# Reshaping a nanobody against a phage head closure protein

The target is a phage head closure protein from Latilactobacillus, or possibly one domain of it. Its site combines a stretch of strand with neighbouring helix and loop residues, offering backbone hydrogen bonds, hydrophobic side chains and acidic groups.

Target sequence: MQKQVRYSPSDFNNVFWFGAFESKVNPNTGVSVSTFSKKEKMHYKAQRKTINQRYALVGTALENTSIIVIRHSKLSDLYQYLKIADKTYKIIDCSIDDSNNYMTYDFLTIKESKGVN

Starting nanobody: QVQLVESGGGLVQPGGSLRLSCAASGFTLNTRLMGWFRQDPGKEREFVAALSQNLGLTAYADSVKGRFTISRDNAKNTLYLQMNNPKPEDTAVYYCARARTIPNYPLEENYRYWGQGTQVTVSS

The two are predicted to dock like this:
């Protein structure tokens, strides 16, 4: 067996926030506005190689998507959106790699989203 | 705590219809690949159908194509299997499951969480 590829703790040096869109009504106009609310901070590693290497069977639905990697977290079960810097992303798929005896990783496939309605 | 609970099984006549439900808790269905499997006593589980809503993926075993439909209701966080025109060979315990990864959607070992199953019996 060749040595397994492992991530080191320092590979997870980028930051994002899990969160959700919340509807708030402007009391003066009565108009509802959807605003992203940051909930949980996470560290991630960007995966810039082709998504096709990971999801070869998934057709064109993956165009304009990115993959980020985190150490396994139950928070991946709870959130549908995340924010990196000033951009908000919808979580398209959450997959898990538990083939490594030392650490389980979540692979989040994300697509930029401007909000809900 | 991830949980999957199947319901809606029972006795059905050939040519009839039955809808199975899988209530999910502890996670949101639409970010995960979900599957239905079935099993006869003494045999390995057999792939029936898979769904990833956000990726627009639906897949069926050849034996059920055109007869079964996988779907979900996000408001209820519930997965469905609509069984139209069932045959005696569709008799099995049906399981709802959540996958690890998408490329391996028909493989039983790709599924990390399983329900307890619901019996479907198609009268001969």
């Amino acid at each position: 067996m060749q040595k397994q590829v492992r991530y080191s703790p320092s590979d997870f040096n980028n930051v994002f926030w899990f969160g959700a869109f919340e509807s708030k009504v402007n009391p003066n106009t009565g108009v509802s506005v959807s605003t992203f609310s940051k909930k949980e901070k996470m560290h991630y590693k960007a995966q810039r190689k082709t998504i096709n290497q990971r999801y070869a069977l998934v057709g064109t639905a993956l165009e304009n998507t990115s993959i980020i990697v985190i150490r396994h977290s139950k928070l991946s079960d709870l959130y549908q959106y995340l924010k990196i810097a000033d951009k908000t992303y919808k979580i398209i798929d959450c997959s898990i790699d538990d083939s490594n005896n030392y650490m389980t990783y979540d692979f989040l496939t994300i697509k930029e989203s401007k909000g809900v309605n | 705590q991830v949980q999957l609970v199947e319901s809606g099984g029972g006795l059905v006549q050939p040519g009839g219809s039955l809808r199975l439900s899988c209530a999910a808790s502890g996670f949101t269905l639409n970010t995960r690949l979900m599957g239905w499997f079935r099993q006869d006593p003494g045999k390995e589980r057999e792939f029936v159908a898979a769904l990833s809503q956000n990726l627009g993926l639906t897949a069926y075993a050849d034996s059920v194509k055109g007869r079964f439909t996988i779907s979900r209701d996000n408001a209820k966080n519930t997965l469905y299997l609509q069984m139209n025109n069932p045959k005696p060979e569709d008799t099995a315990v049906y399981y709802c499951a959540r996958a690890r990864t998408i490329p391996n959607y028909p493989l039983e070992e790709n599924y990390r969480y399983w329900g307890q199953g619901t019996q479907v019996t198609v009268s001969s």

Nothing is measured in a lab: the structures are computed, and each effect is judged from the predicted interface.

Numbering runs sequentially along each chain, and residues are the binder's unless assigned to the target. The nanobody's binding loops are CDR1, CDR2 and CDR3. Each round is compared with the parent sequence, the best design so far.

## Round 1: T31I

Problem: Suppose T31I were present. Would the nanobody become a poorer binder?

Solution: Yes, it is predicted to be far poorer. Thr31 in CDR1 rests against target Ile91 and shares a backbone hydrogen bond with target Cys94. Isoleucine adds bulk and removes a hydroxyl, but the variant cannot be placed reliably, so the cause remains open. We keep the parent sequence.

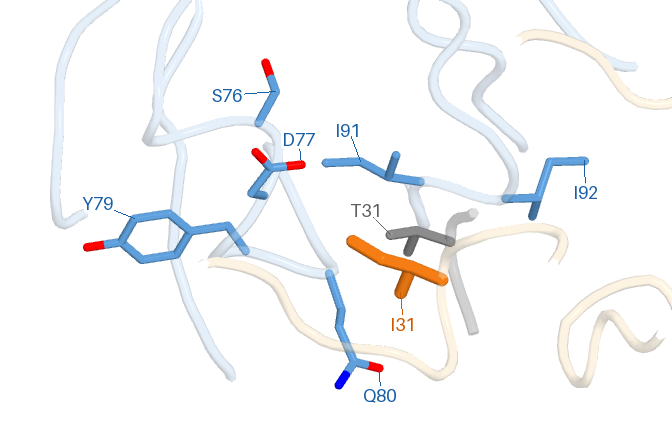
T31I near target Gln80 and Ile91, with the old side chain gray, the new one orange and target residues blue. These views use one predicted model apiece and draw its polar contacts as dashes; the text counts only contacts that most of the models share.

## Round 2: T31I + N54D

Problem: True or false: with T31I + N54D, the nanobody no longer binds as well as the parent sequence.

Solution: True; predicted binding is much weaker, with no dependable placement. Asn54 in CDR2 hydrogen-bonds to the backbone of target Ile91 and Ile92. Aspartate lacks its amide donor, but T31I is already costly alone, so we cannot blame N54D. Neither stays.

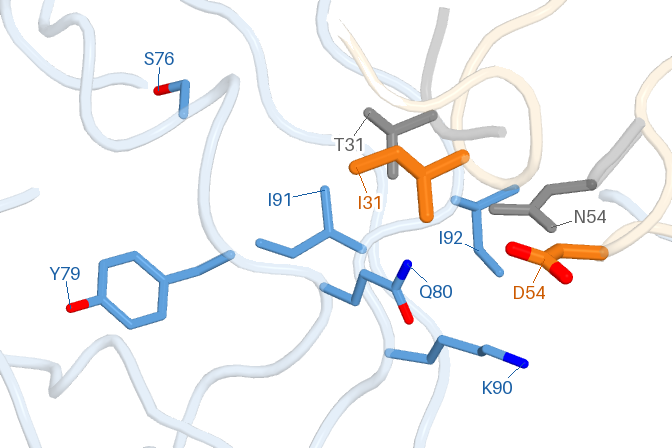
T31I + N54D near target Lys90, Ile91 and Ile92.

## Round 3: R98Y + I102R

Problem: Does R98Y + I102R give better affinity than the parent sequence has?

Solution: No, computed affinity is far poorer, and no trustworthy complex emerges. In CDR3, Arg98 forms a salt bridge with target Asp77, while Ile102 lies against target Tyr55 and Asp93. Losing that charge pair is a plausible cause, though neither substitution is tested alone. Both are dropped.

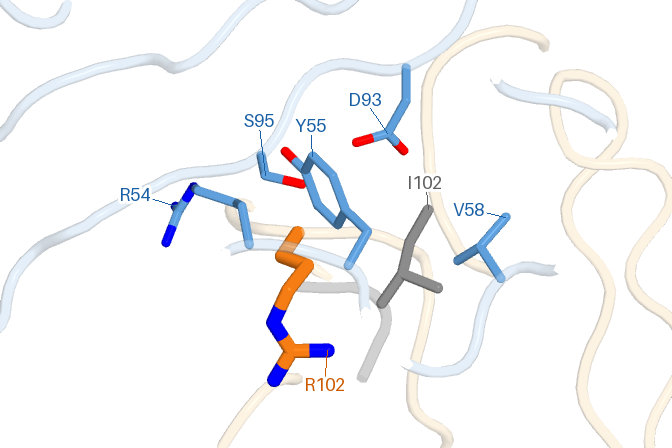
I102R laid onto the earlier design's pose, near target Arg54, Tyr55 and Asp93.

## Round 4: T28I + P103E

Problem: Does T28I + P103E reduce affinity for the target?

Solution: No, predicted affinity increases. Thr28 in CDR1 has a backbone bond to target Asp77 and touches target Gln80. Ile28 keeps both and also reaches target Leu78 and Tyr79, suitable neighbours for a hydrophobic side chain.

In CDR3, Pro103 lies against target Tyr55 and Leu57, whereas Glu103 finds no lasting partner. Elsewhere, Thr31 gains contact with target Gln80, and some contacts lapse, including Arg32's bond to target Cys94. The new packing may outweigh the losses, but we cannot divide the credit. Both substitutions enter the parent sequence.

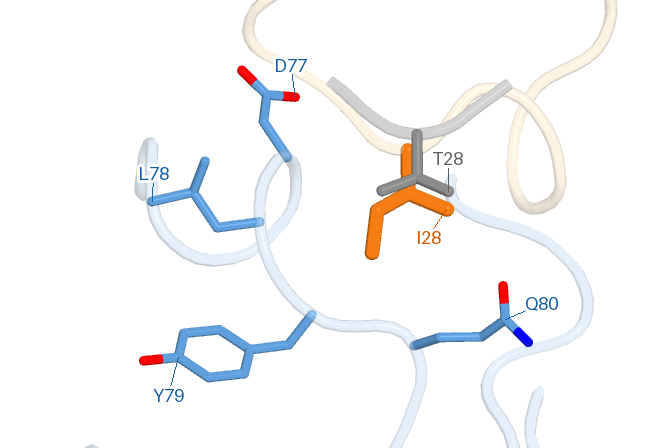
T28I beside target Asp77, Leu78, Tyr79 and Gln80.

## Round 5: T31L + L55K

Problem: Suppose we introduce T31L + L55K. Would this make a poorer binder?

Solution: Yes, a far poorer one is predicted. Leu31 keeps the backbone bond and trades target Gln80 for packing against target Ile92 and Cys94. In CDR2, Lys55 gains a salt bridge to target Asp93 but gives up leucine's contact with target Ile92. Arg32 also loses its bond to target Ser76. A new charge pair apparently guarantees nothing, and we discard both changes.

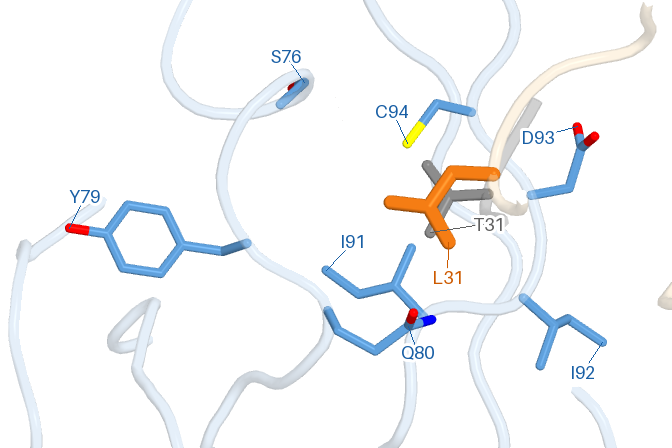
T31L near target Ile91, Ile92 and Cys94.

## Round 6: G26L + N54S

Problem: True or false: with G26L + N54S, binding falls below that of the parent sequence.

Solution: True; modelled binding falls sharply. Like glycine, Leu26 in CDR1 only grazes target Asp77 and Leu78. Ser54 preserves asparagine's hydrogen bond and packing with target Ile92. The contacts do not explain this loss, and the parent sequence stands.

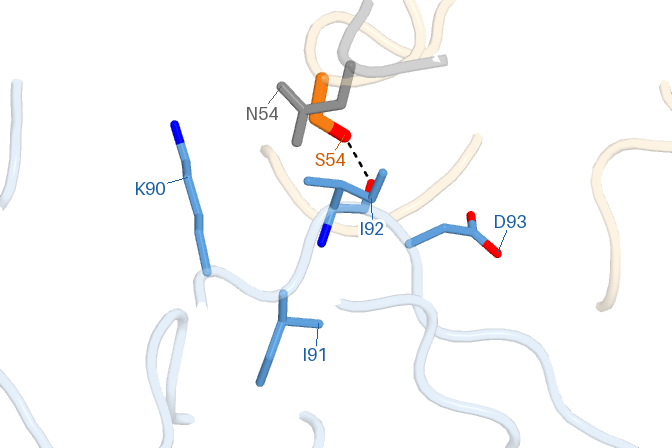
N54S near target Ile91, Ile92 and Asp93.

## Round 7: T101N + I102L

Problem: Does T101N + I102L give the nanobody better affinity?

Solution: No, expected affinity is about equal. Thr101 in CDR3 brushes target Ser95 and Ile96, and Asn101 brushes only the former. Leu102 meets target Asp93 as isoleucine does, suggesting that a similar side chain serves equally well. Neither is adopted.

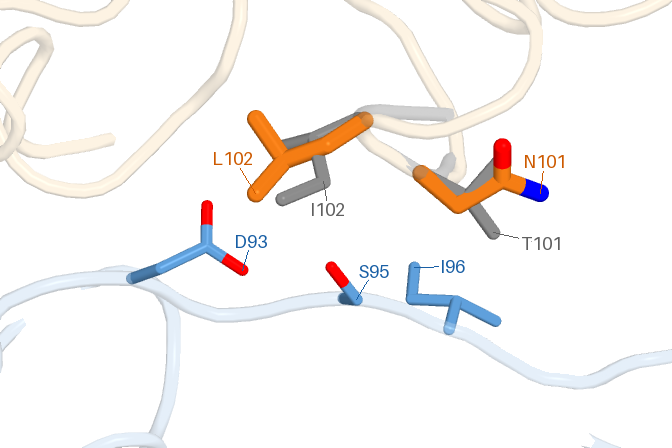
T101N + I102L near target Asp93, Ser95 and Ile96.

## Round 8: N30S

Problem: Does N30S reduce the binder's affinity?

Solution: No, predicted affinity seems steady. Serine in CDR1 retains asparagine's hydrogen bond to target Gln80, so either polar group appears adequate, although Thr31 loses touch with that glutamine. We retain Asn30.

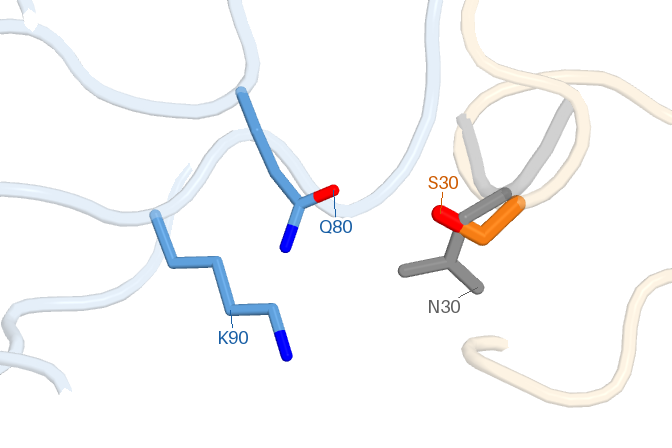
N30S near target Gln80 and Lys90.

## Round 9: G26A + R32S

Problem: Suppose G26A + R32S were present. Would the nanobody bind more poorly?

Solution: Yes, far more poorly by prediction, with no reliable bound arrangement. Gly26 is peripheral, but Arg32 in CDR1 pairs with target Asp77, bonds to the backbone of target Ser76 and leans on target Cys94. Short, neutral serine probably cannot replace it, though G26A may contribute. Both are dropped.

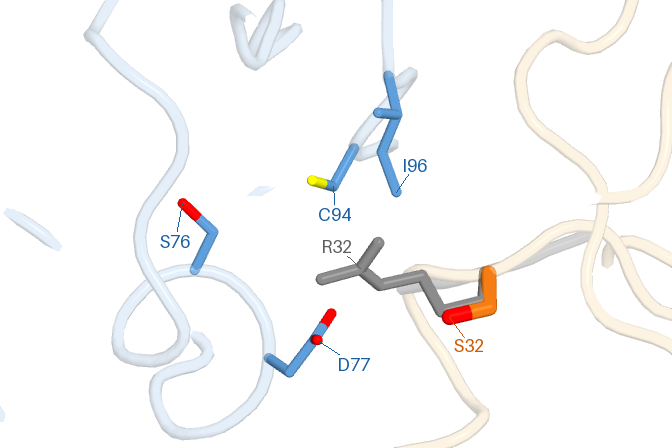
R32S near target Ser76, Asp77 and Cys94.

## Round 10: N54Y

Problem: True or false: with N54Y, the nanobody binds less well than the parent sequence.

Solution: False; it is predicted to bind about as well. Tyr54 loses the hydrogen bond to target Ile92 but still lies against it, and now reaches target Gln80 and Lys90. Thr31 loses contact with target Gln80. Broader packing may repay the missing bond. Asn54 stays.

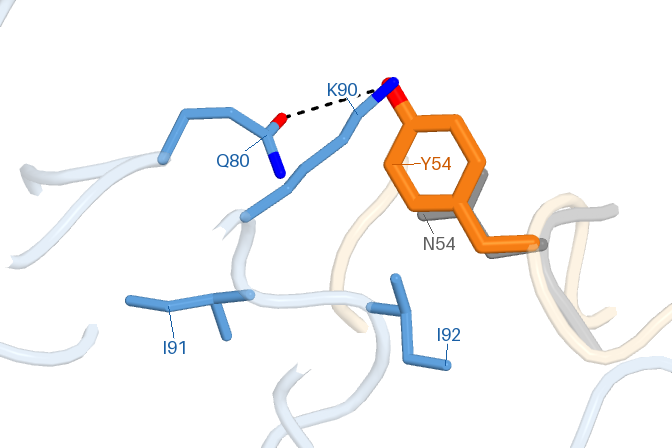
N54Y near target Gln80, Lys90 and Ile92.

## Round 11: S52Y

Problem: Does S52Y give better affinity than the parent sequence has?

Solution: No, computed affinity is much poorer. Ser52 in CDR2 has no stable partner, whereas Tyr52 hydrogen-bonds to target Asp93 and the backbone of target Ile92. However, Thr31 loses its backbone bond to target Cys94 and its contact with target Ile91, and Asn54 loses its packing. The long side chain may push these neighbours off the strand. We leave it out.

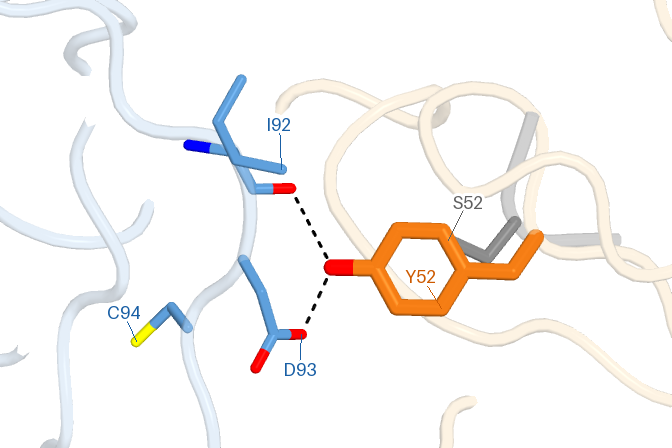
S52Y beside target Ile92, Asp93 and Cys94.

## Round 12: R32I + R100Y

Problem: Does R32I + R100Y lower affinity?

Solution: Yes, predicted affinity drops steeply, and the binder's placement becomes uncertain. The substitutions remove the charges that pair Arg32 with target Asp77 and CDR3's Arg100 with target Asp98. As in round 9, losing Arg32 is a likely cause, but it is not isolated. Neither is kept.

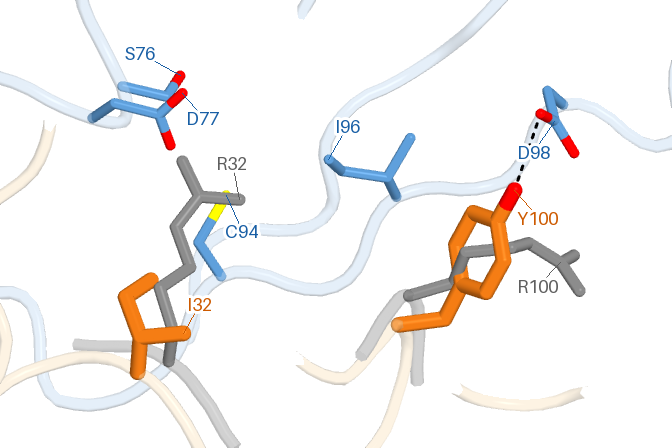
R32I + R100Y near target Asp77, Ile96 and Asp98.

## Round 13: G26N + R100N

Problem: Suppose we make G26N + R100N. Would we have a poorer binder?

Solution: No, it is modelled as about as good as before. Asn26 remains peripheral, and Thr31 leaves target Gln80. Asn100 keeps the backbone bond to target Ile96, adds packing there, and replaces the salt bridge to target Asp98 with a hydrogen bond. These may be adequate replacements. The parent sequence is unchanged.

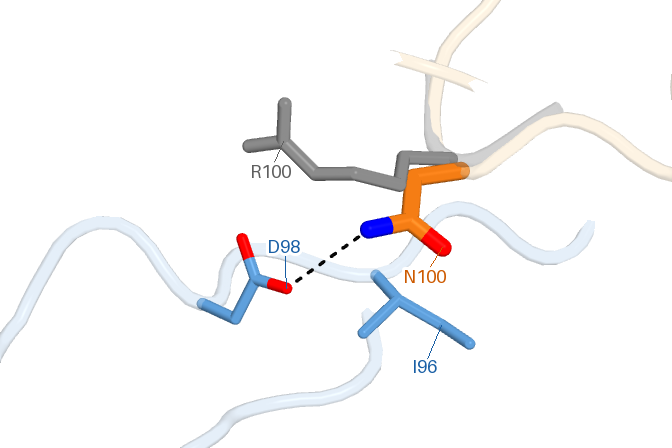
R100N beside target Ile96 and Asp98.

## Round 14: R100S

Problem: True or false: with R100S, binding no longer matches the parent sequence's.

Solution: False; expected binding is much the same. Ser100 loses the salt bridge to target Asp98 and keeps only the backbone bond to target Ile96. This lone substitution suggests the charge is dispensable, pointing further toward Arg32 in round 12. With no gain, we keep Arg100.

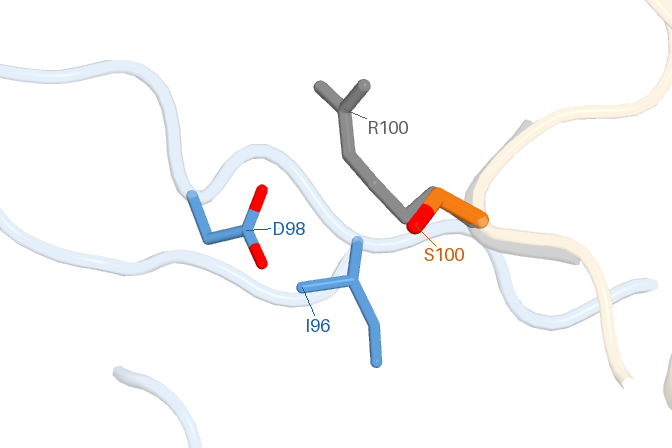
R100S beside target Ile96 and Asp98.

## Round 15: S52H

Problem: Does S52H give this binder better affinity?

Solution: Yes, predicted affinity is better. Unlike serine, His52 rests against target Asp93 and hydrogen-bonds to it. Thr31 leaves target Gln80 but holds onto the strand, and Arg32 regains its bond to the backbone of target Cys94. Histidine is smaller than tyrosine and seems to reach the aspartate without dislodging its neighbours. S52H joins the parent sequence.

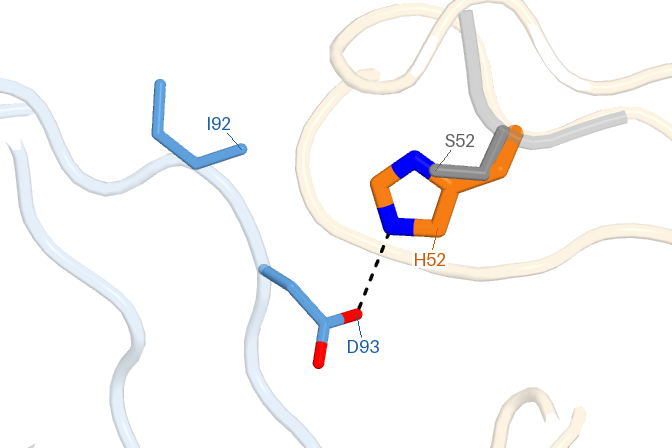
S52H beside target Ile92 and Asp93.

## Round 16: T31I + R112N

Problem: Does T31I + R112N reduce affinity?

Solution: No, computed affinity seems steady. Ile31 keeps threonine's contacts and adds target Ile92. In CDR3, Asn112 gives up arginine's salt bridge to target Asp98 and only skims the surface. Why does T31I differ from round 1? Perhaps the intervening substitutions make it tolerable, though R112N complicates the comparison. Neither is adopted.

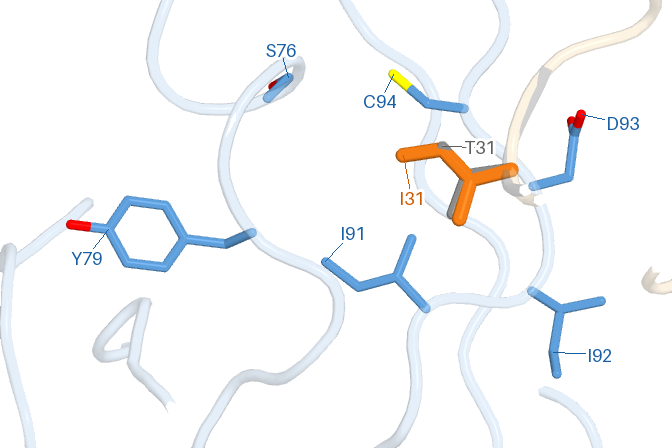
T31I near target Ile91, Ile92 and Cys94.

## The resulting design: T28I + S52H + P103E

The best design is predicted to bind far better than the starting nanobody, with moderate confidence in its modelled interface.

Final sequence: QVQLVESGGGLVQPGGSLRLSCAASGFILNTRLMGWFRQDPGKEREFVAALHQNLGLTAYADSVKGRFTISRDNAKNTLYLQMNNPKPEDTAVYYCARARTIENYPLEENYRYWGQGTQVTVSS

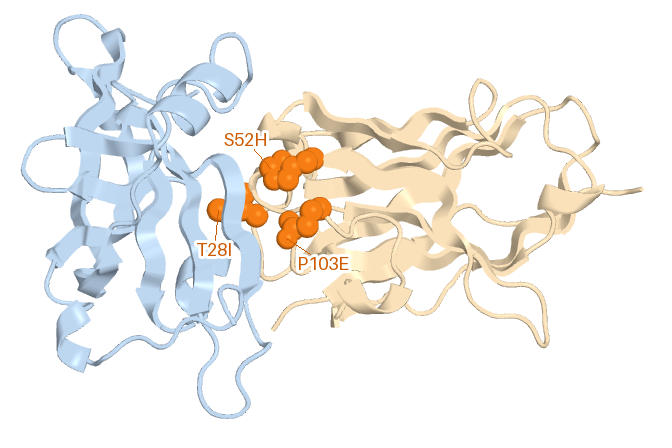
The final complex, with the target pale blue, the binder pale orange and the side chains changed by T28I + S52H + P103E as orange spheres.

## What does this target want?

The predictions favor backbone hydrogen bonds from binder positions 28, 31 and 100 to target Asp77, Cys94 and Ile96, respectively. They also favor keeping Arg32 and Arg98 opposite target Asp77. Every variant lacking either fares far worse, although each carries another substitution too.

At position 52, they favor a compact hydrogen-bonding ring, histidine, facing target Asp93. At 28, they favor hydrophobic isoleucine against target Leu78 and Tyr79, a gain seen only together with Glu103. Position 30 accepts serine, 54 accepts tyrosine, 102 accepts leucine alongside Asn101, and 100 needs no charge.

They argue against tyrosine at 52 and against the pairs T31L + L55K and G26L + N54S. Threonine is the safer choice at 31, where isoleucine's effect appears to depend on the surrounding sequence. Above all, they discourage gaining side-chain contacts at the expense of the backbone's hold on the target strand.